# Editing a nanobody against a Dysgonomonas pyrophosphokinase

Our target is 2-amino-4-hydroxy-6-hydroxymethyldihydropteridine pyrophosphokinase from Dysgonomonas.

Here is its sequence: MNVYLQTVMNTFIISMGSNENRAANMSRCRYLLSKDYPEVVFSEMINTEPYGETYHSDFYNQLALINSEDSELIVAEKLKRIESEIGRRSEEKSQGIIKIDVDLLVVNGKIIKSEDFERPYISSLFDNLNKKG

And here is the starting nanobody, numbered sequentially along its chain: QVQLVESGGGLVQVGGSLRLSCVVSGSDFSSSIAGWYRQAPGKRREMVADIFSDGSTNYAGSVKGRFTISRDNAKKTSYLQMNNVKPEDTGVYYCRLLDDSIYWGQGTQVTVSS

Predicted structure:
């Protein structure tokens, strides 16, 4: 029997944001993500104003690039675990508090969250990430 | 420009010791997480040890009790002391710095001979 396994590598761009204890929470997010995906590449981190919502505090925002055999579903599950470990709570969001928000933005070049992608800072972070990656 | 330069790799006999060093420039090293990772041929890069800005550490189970990570913030240097090395410790060792971004050194080869 011929067992040639075709490795399928997926490319993911992940959006990270925080407006509460921002430096510490973003640092924890980068650490946890780098444990799951040691070869992750991060864009620069920027300060942004709240966009279109009732949020009252500025954010730090950053993108991450990973390549992995993990499926989109597995990556999404790991991102949810990172949010839970950092302690994000649903009630805090209604009060404008985002300890951490870590989501899939692009999968294999396909934009998953077009509304997030239209935010003014995204193109700058994408350019920065491409220079690194 | 952040740069990480590893040194101290080479050939070591089973049961022997080796000390790796990583000198960092272009960064405020003291507030960052410093680490050592390794990659054997055909395997994914794996964590060996991390040392946090407060001095606390985290080790892979396979090296706990044999390897020690440390840092000297004045010299912007992290160290990996490798004791009682085993054949499975063979690989390319990369220093890593994690702050707002992640930075890697070029890697240094460690080969454990029997």
């Amino acid at each position: 029997m011929n067992v040639y396994l075709q490795t399928v590598m997926n490319t993911f761009i992940i959006s990270m944001g925080s407006n509460e204890n921002r430096a510490a929470n973003m640092s924890r997010c980068r650490y946890l993500l780098s444990k799951d995906y040691p070869e992750v590449v991060f864009s620069e981190m920027i300060n942004t104003e709240p966009y279109g919502e009732t949020y009252h505090s500025d954010f730090y925002n950053q993108l991450a690039l990973i390549n992995s055999e993990d499926s989109e579903l597995i990556v999404a599950e790991k991102l949810k675990r990172i949010e839970s470990e950092i302690g994000r709570r649903s009630e805090e969001k209604s009060q404008g508090i985002i300890k951490i928000d870590v989501d899939l933005l692009v999968v294999n070049g396909k934009i998953i969250k077009s509304e997030d992608f239209e935010r003014p800072y995204i193109s700058s972070l994408f350019d920065n990430l491409n220079k690194k990656g | 420009q952040v740069q990480l330069v590893e040194s101290g790799g080479g050939l070591v006999q089973v049961g022997g010791s080796l000390r790796l060093s990583c000198v960092v420039s272009g960064s405020d090293f003291s507030s960052s997480i410093a680490g050592w990772y390794r990659q054997a041929p055909g395997k994914r890069r794996e964590m060996v040890a991390d040392i946090f800005s407060d001095g606390s550490t985290n080790y892979a189970g396979s090296v706990k009790g044999r390897f020690t990570i440390s840092r000297d913030n004045a010299k912007k240097t992290s160290y990996l002391q490798m004791n009682n090395v085993k054949p499975e410790d063979t690989g390319v060792y990369y220093c890593r710095l994690l702050d707002d971004s992640i930075y890697w050194g070029q890697g240094t080869q460690v080969t454990v001979s029997s």

Every structure and outcome we discuss is a computed prediction, untested by experiment.

## L98V

Let's begin in the binder's CDR3, where L98 rests against the target's R30 and Y31, and shorten it to valine. The predicted binding call for L98V is a loss.

The variant cannot be placed on the target with confidence, so we have no new contacts to read. Valine may simply lack leucine's reach. The starting design remains the incumbent, our best so far and the base for the next edit.

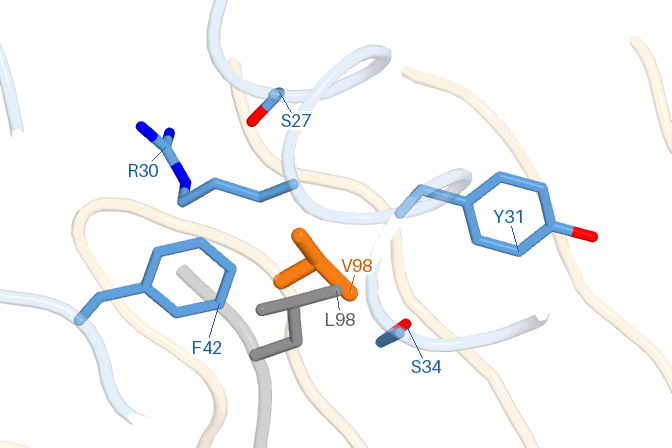
L98V beside target S27, R30, Y31, S34 and F42, with the old side chain in gray, the new one in orange and target residues in blue. Here and below, any dashes link polar atoms that lie close in one sampled model; only those that persist from model to model count as bonds in the text.

## I33M

In CDR1, the binder's I33 also leans on target Y31, and here it becomes methionine. Its status: predicted affinity diminished versus the incumbent.

No reliable complex emerges. Perhaps branched isoleucine gives the tyrosine ring a firmer surface than flexible methionine does. We keep I33.

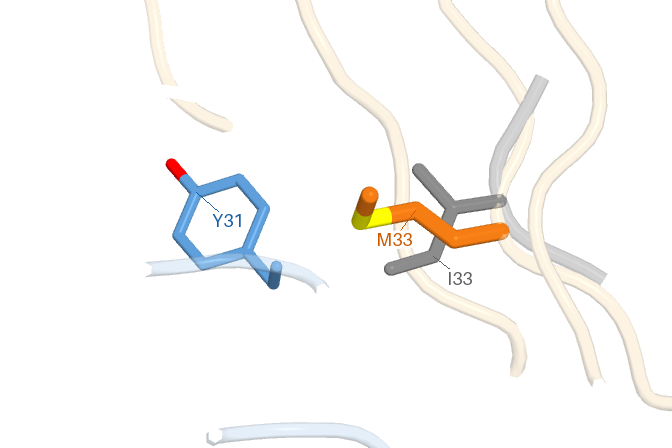
I33M, shown with target Y31.

## R96I

The binder's R96, in CDR3, hydrogen-bonds to target S34. Suppose we make it isoleucine. Modelled affinity following R96I turns out lower.

The variant's position is uncertain, but an isoleucine side chain cannot form that hydrogen bond, which is a plausible cost. R96 stays.

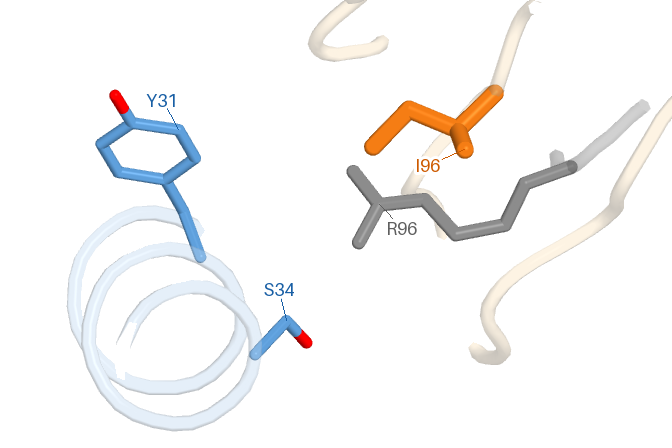
R96I, shown with target Y31 and S34.

## D50M

Now to CDR2, where the binder's D50 both hydrogen-bonds to target Y31 and packs against it. We substitute methionine. The computed call for D50M is a loss.

We get no trustworthy arrangement of the two proteins. One reading is that methionine is too long for the space beside the tyrosine. The incumbent stands.

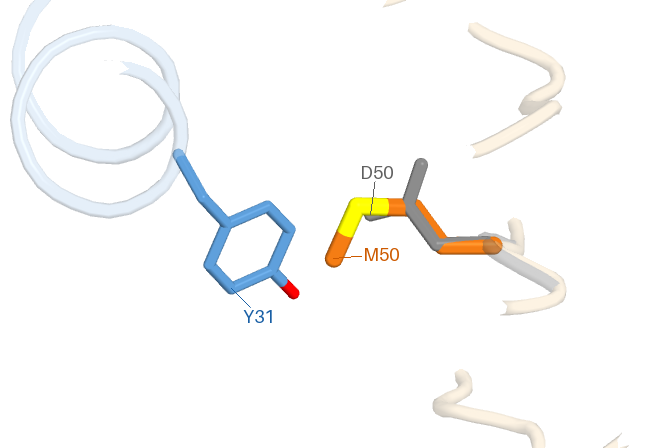
D50M near target Y31, with the variant laid onto the earlier design's pose.

## D50H

What about histidine in the same place? It trades the aspartate touching target Y31 for a ring that can also form hydrogen bonds. The status of D50H is weaker predicted binding than the incumbent's.

Again the docking is unresolved. Since a polar ring and a nonpolar chain both fall short, we might suspect the bulk they share. We set this edit aside.

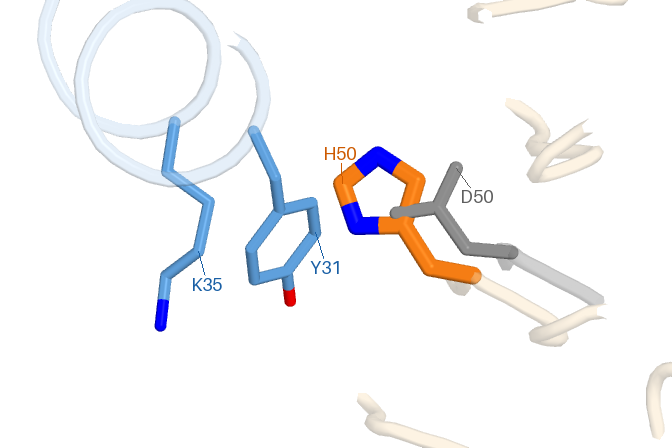
D50H, shown with target Y31 and K35.

## S101E

The binder's S101, in CDR3, hydrogen-bonds to target K132, and this edit makes it glutamate. Predicted affinity following S101E turns out lower.

You might expect a salt bridge with the lysine, but there is no dependable complex to show one. Possibly the longer side chain fits poorly, or the target's nearby E44 repels it. Serine stays.

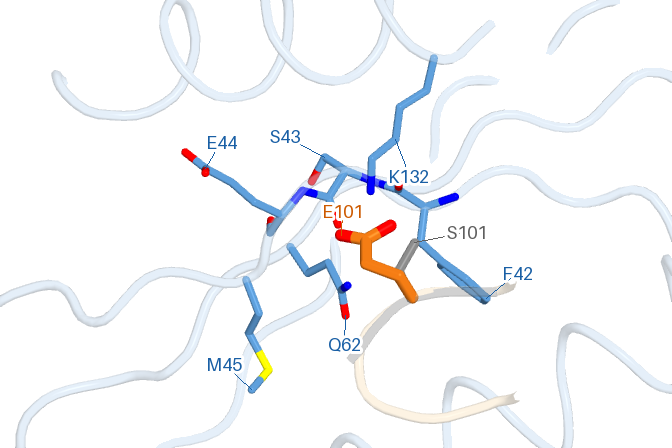
S101E laid onto the earlier design's pose, among target F42, S43, E44, M45, Q62 and K132.

## D100V

Next door, the binder's D100 makes a salt bridge with target R30 and a backbone hydrogen bond to target Q62. We change it to valine. The predicted binding call for D100V is a gain.

V100 keeps the backbone bond and now packs against target R30. Arginine has a hydrocarbon stem as well as a charged tip, and packing here may be worth more than a salt bridge that competes with water. This variant becomes the incumbent.

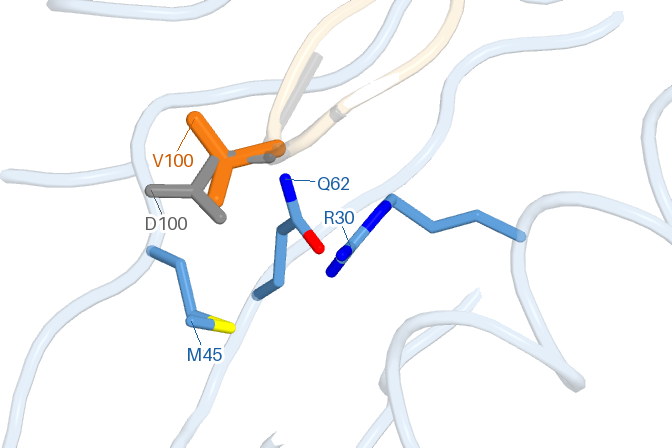
D100V, shown with target R30, M45 and Q62.

## D50R

With V100 in place, we return to the binder's D50, which bonds to and rests on target Y31, and try arginine. Its status: predicted affinity sharply diminished versus the incumbent.

No convincing binding mode appears. Crowding is again a reasonable guess, perhaps compounded by a positive charge near target K35. The incumbent is unchanged.

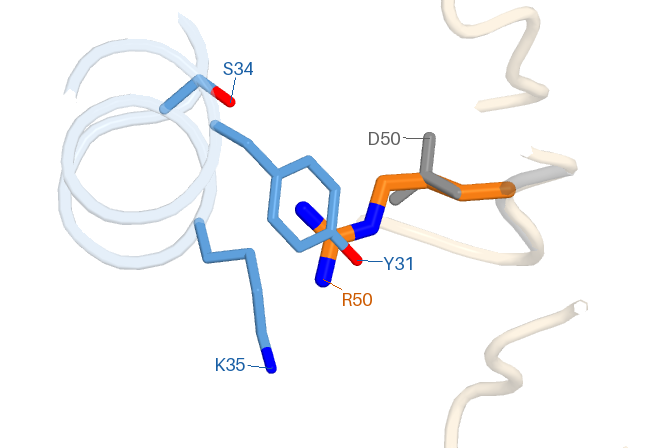
D50R laid onto the earlier design's pose, with target Y31, S34 and K35.

## I102F

The binder's I102, in CDR3, lies against target V40 and F42. We replace it with phenylalanine. Computed affinity following I102F turns out far lower.

The variant finds no clear seat on the target. Both side chains are hydrophobic, so the likely issue is shape, with a broad ring failing to fit where isoleucine does. We keep I102.

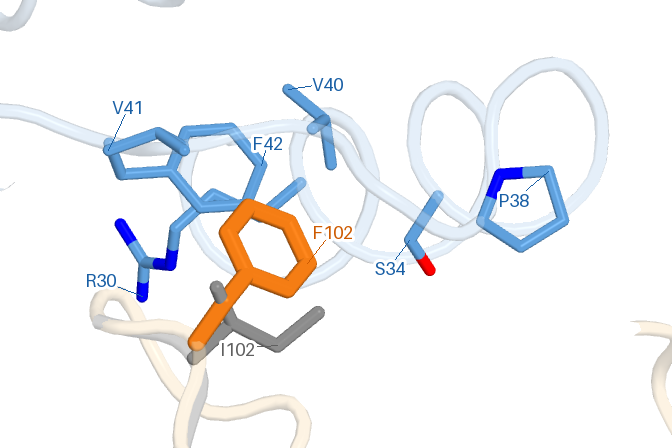
I102F laid onto the earlier design's pose, with target R30, S34, P38, V40, V41 and F42.

## D99Y

Also in CDR3, the binder's D99 makes a backbone hydrogen bond to target R30. Here it becomes tyrosine. The modelled call for D99Y is a loss.

The complex is too uncertain to inspect, and the old contact doesn't explain the result, since tyrosine has the same backbone atoms. D99 stays.

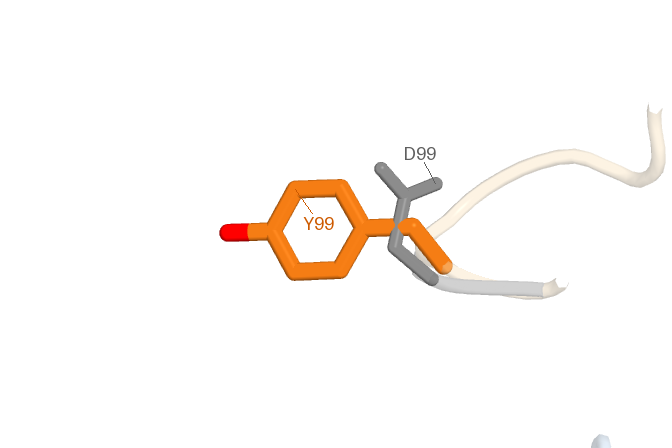
D99Y, with no target residue close enough to be drawn.

## I102W

Back at the binder's I102, on target V40 and F42, we try tryptophan. The status of I102W is much weaker predicted binding than the incumbent's.

As with phenylalanine, no credible placement emerges. That strengthens the inference that this patch has little room for an aromatic ring, and isoleucine remains.

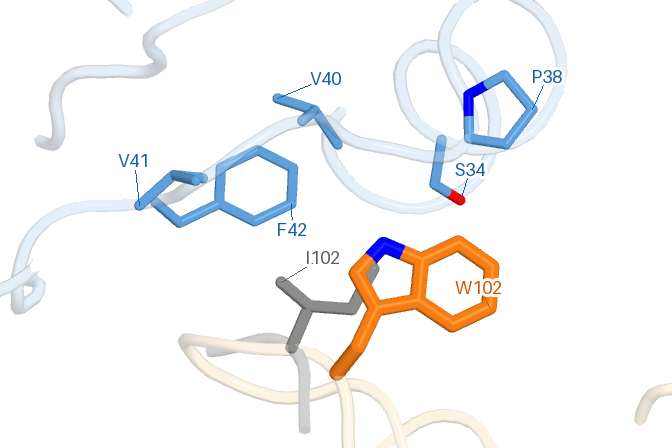
I102W, shown with target S34, P38, V40, V41 and F42.

## N58D

In CDR2, the binder's N58 hydrogen-bonds to target Y31. We swap in aspartate, similar in shape but negatively charged. Predicted affinity following N58D turns out higher.

D58 preserves the hydrogen bond and adds a salt bridge with target K35. The benefit probably comes from gaining a charge partner without needing more room. The incumbent now carries D100V and N58D.

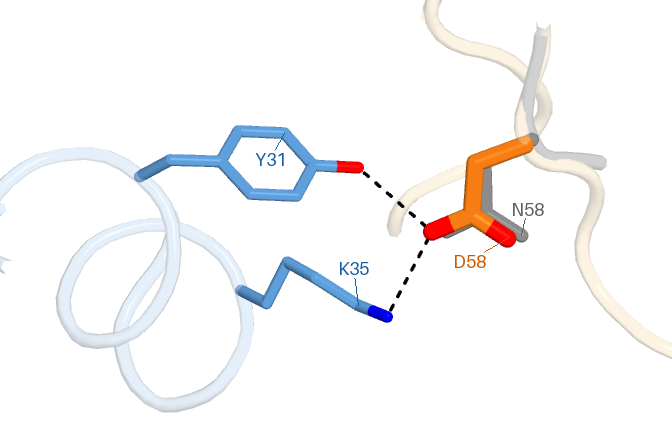
N58D, shown with target Y31 and K35.

## V100E

In this incumbent, the binder's V100 packs against target M45 and still makes its backbone bond to target Q62. We change it to glutamate. The computed binding call for V100E is essentially no change.

E100 makes the same contacts, while the binder's R45 stops packing against target E39. So negative charge itself seems acceptable here, and valine and glutamate may both offer more packing surface than aspartate. The incumbent keeps V100.

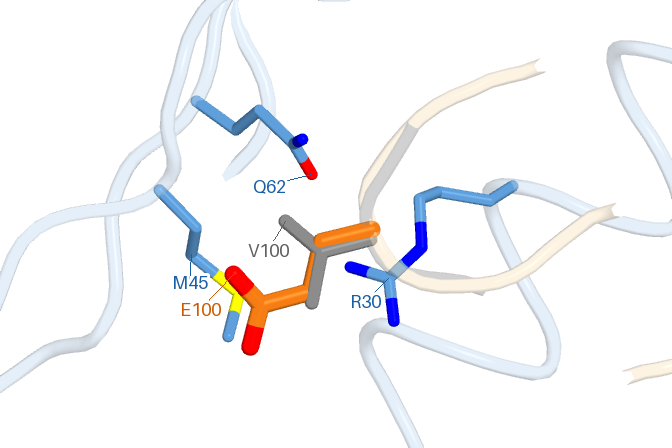
V100E, shown with target R30, M45 and Q62.

## F52V

The binder's F52, in CDR2, sets its ring against target Y31. We trim it to valine. Its status: modelled affinity greatly diminished versus the incumbent.

V52 has no consistent contact with the target. The binder's D58 also loses its hydrogen bond to target Y31, and its R45 no longer packs against target E39. The ring may therefore both supply contact and hold the tyrosine in register with other partners. F52 stays.

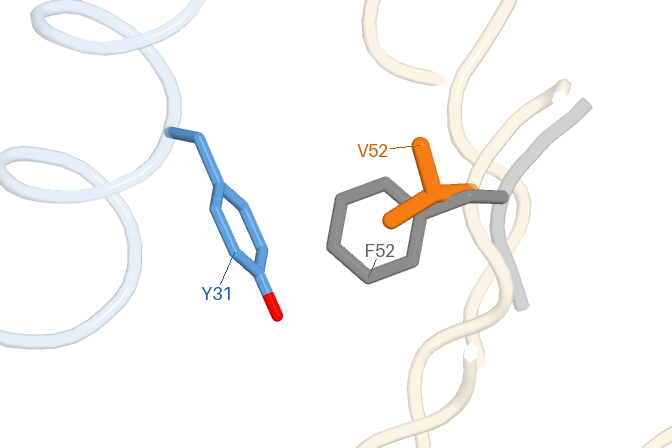
F52V, shown with target Y31.

## D99F

We revisit the binder's D99, with its backbone bond to target R30, and try phenylalanine. Expected affinity following D99F turns out lower.

The backbone bond survives, but the binder's framework R45 loses both its packing and its salt bridge with target E39. Given the tyrosine result too, aspartate may help set the loop's shape, though the local contacts don't establish that. We keep D99.

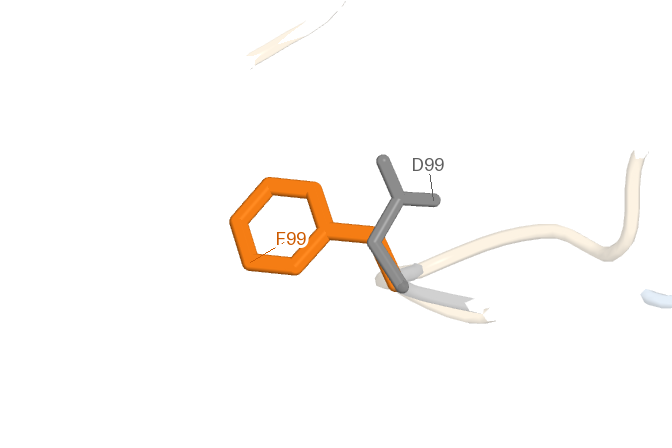
D99F, with no target residue near enough to appear.

## L98E

The binder's L98 now touches target R30, Y31 and F42, and this edit makes it glutamate. The predicted call for L98E is a large loss.

We have no reliable view of the new contacts. Burying a charge beside aromatic rings probably costs more than the nearby arginine can repay. Taken with valine, this suggests a need for both reach and nonpolar character, so leucine stays.

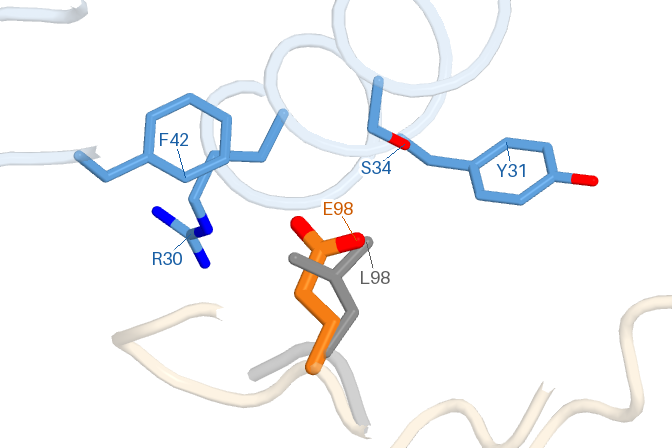
L98E laid onto the earlier design's pose, with target R30, Y31, S34 and F42.

## D50A

The binder's D50 still hydrogen-bonds to target Y31 and packs against it. This time it becomes alanine. The status of D50A is improved predicted affinity over the incumbent.

A50 gives up the hydrogen bond but still touches the tyrosine. Around it, binder Y37 gains a hydrogen bond to the backbone of target S34, binder M47 meets target K35, and binder D58 adds packing against target Y31. Binder R45 loses its packing with target E39.

A smaller residue may let the surfaces settle closer, which also fits the setbacks with methionine, histidine and arginine. We carry D50A forward.

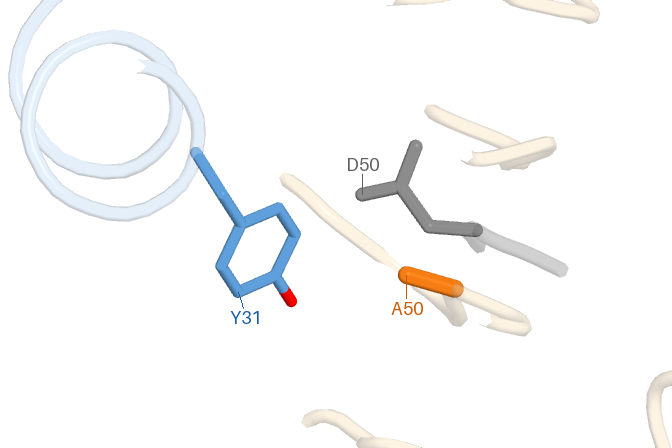
D50A, shown with target Y31.

## D50A, N58D and D100V together

Our best design overall combines these edits. It is predicted to bind far better than the starting nanobody, with moderate confidence in the modelled interface.

Here is its sequence: QVQLVESGGGLVQVGGSLRLSCVVSGSDFSSSIAGWYRQAPGKRREMVAAIFSDGSTDYAGSVKGRFTISRDNAKKTSYLQMNNVKPEDTGVYYCRLLDVSIYWGQGTQVTVSS

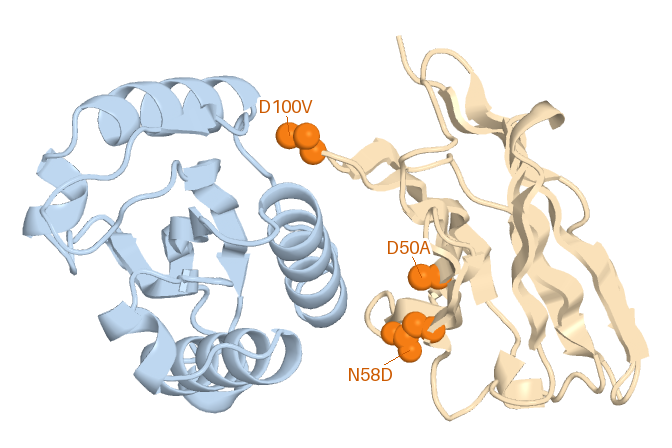
The whole final complex, with the target in pale blue, the binder in pale orange and the side chains from D50A, N58D and D100V as orange spheres.

So what does this target want? The predictions favor a close-fitting, largely nonpolar surround for its helical Y31. The binder supplies that with isoleucine at 33, an aromatic ring at 52, leucine at 98 and a small alanine at 50. Aspartate at binder position 58 engages both that tyrosine and target K35.

Along the binder's CDR3, they favor arginine at 96 for target S34, aspartate at 99, serine at 101 for target K132 and isoleucine at 102 for target F42. Position 100 accepts valine or glutamate, each packing on target M45 with a backbone bond to target Q62. In the framework, binder Y37 and W104 meet target P38, binder M47 meets target K35, and binder R44 pairs with target E69, though no edit tests these positions.

Above all, the predictions advise against bulk at binder position 50, aromatics at 99 or 102, trimming away the ring at 52, and a shorter or acidic side chain at 98.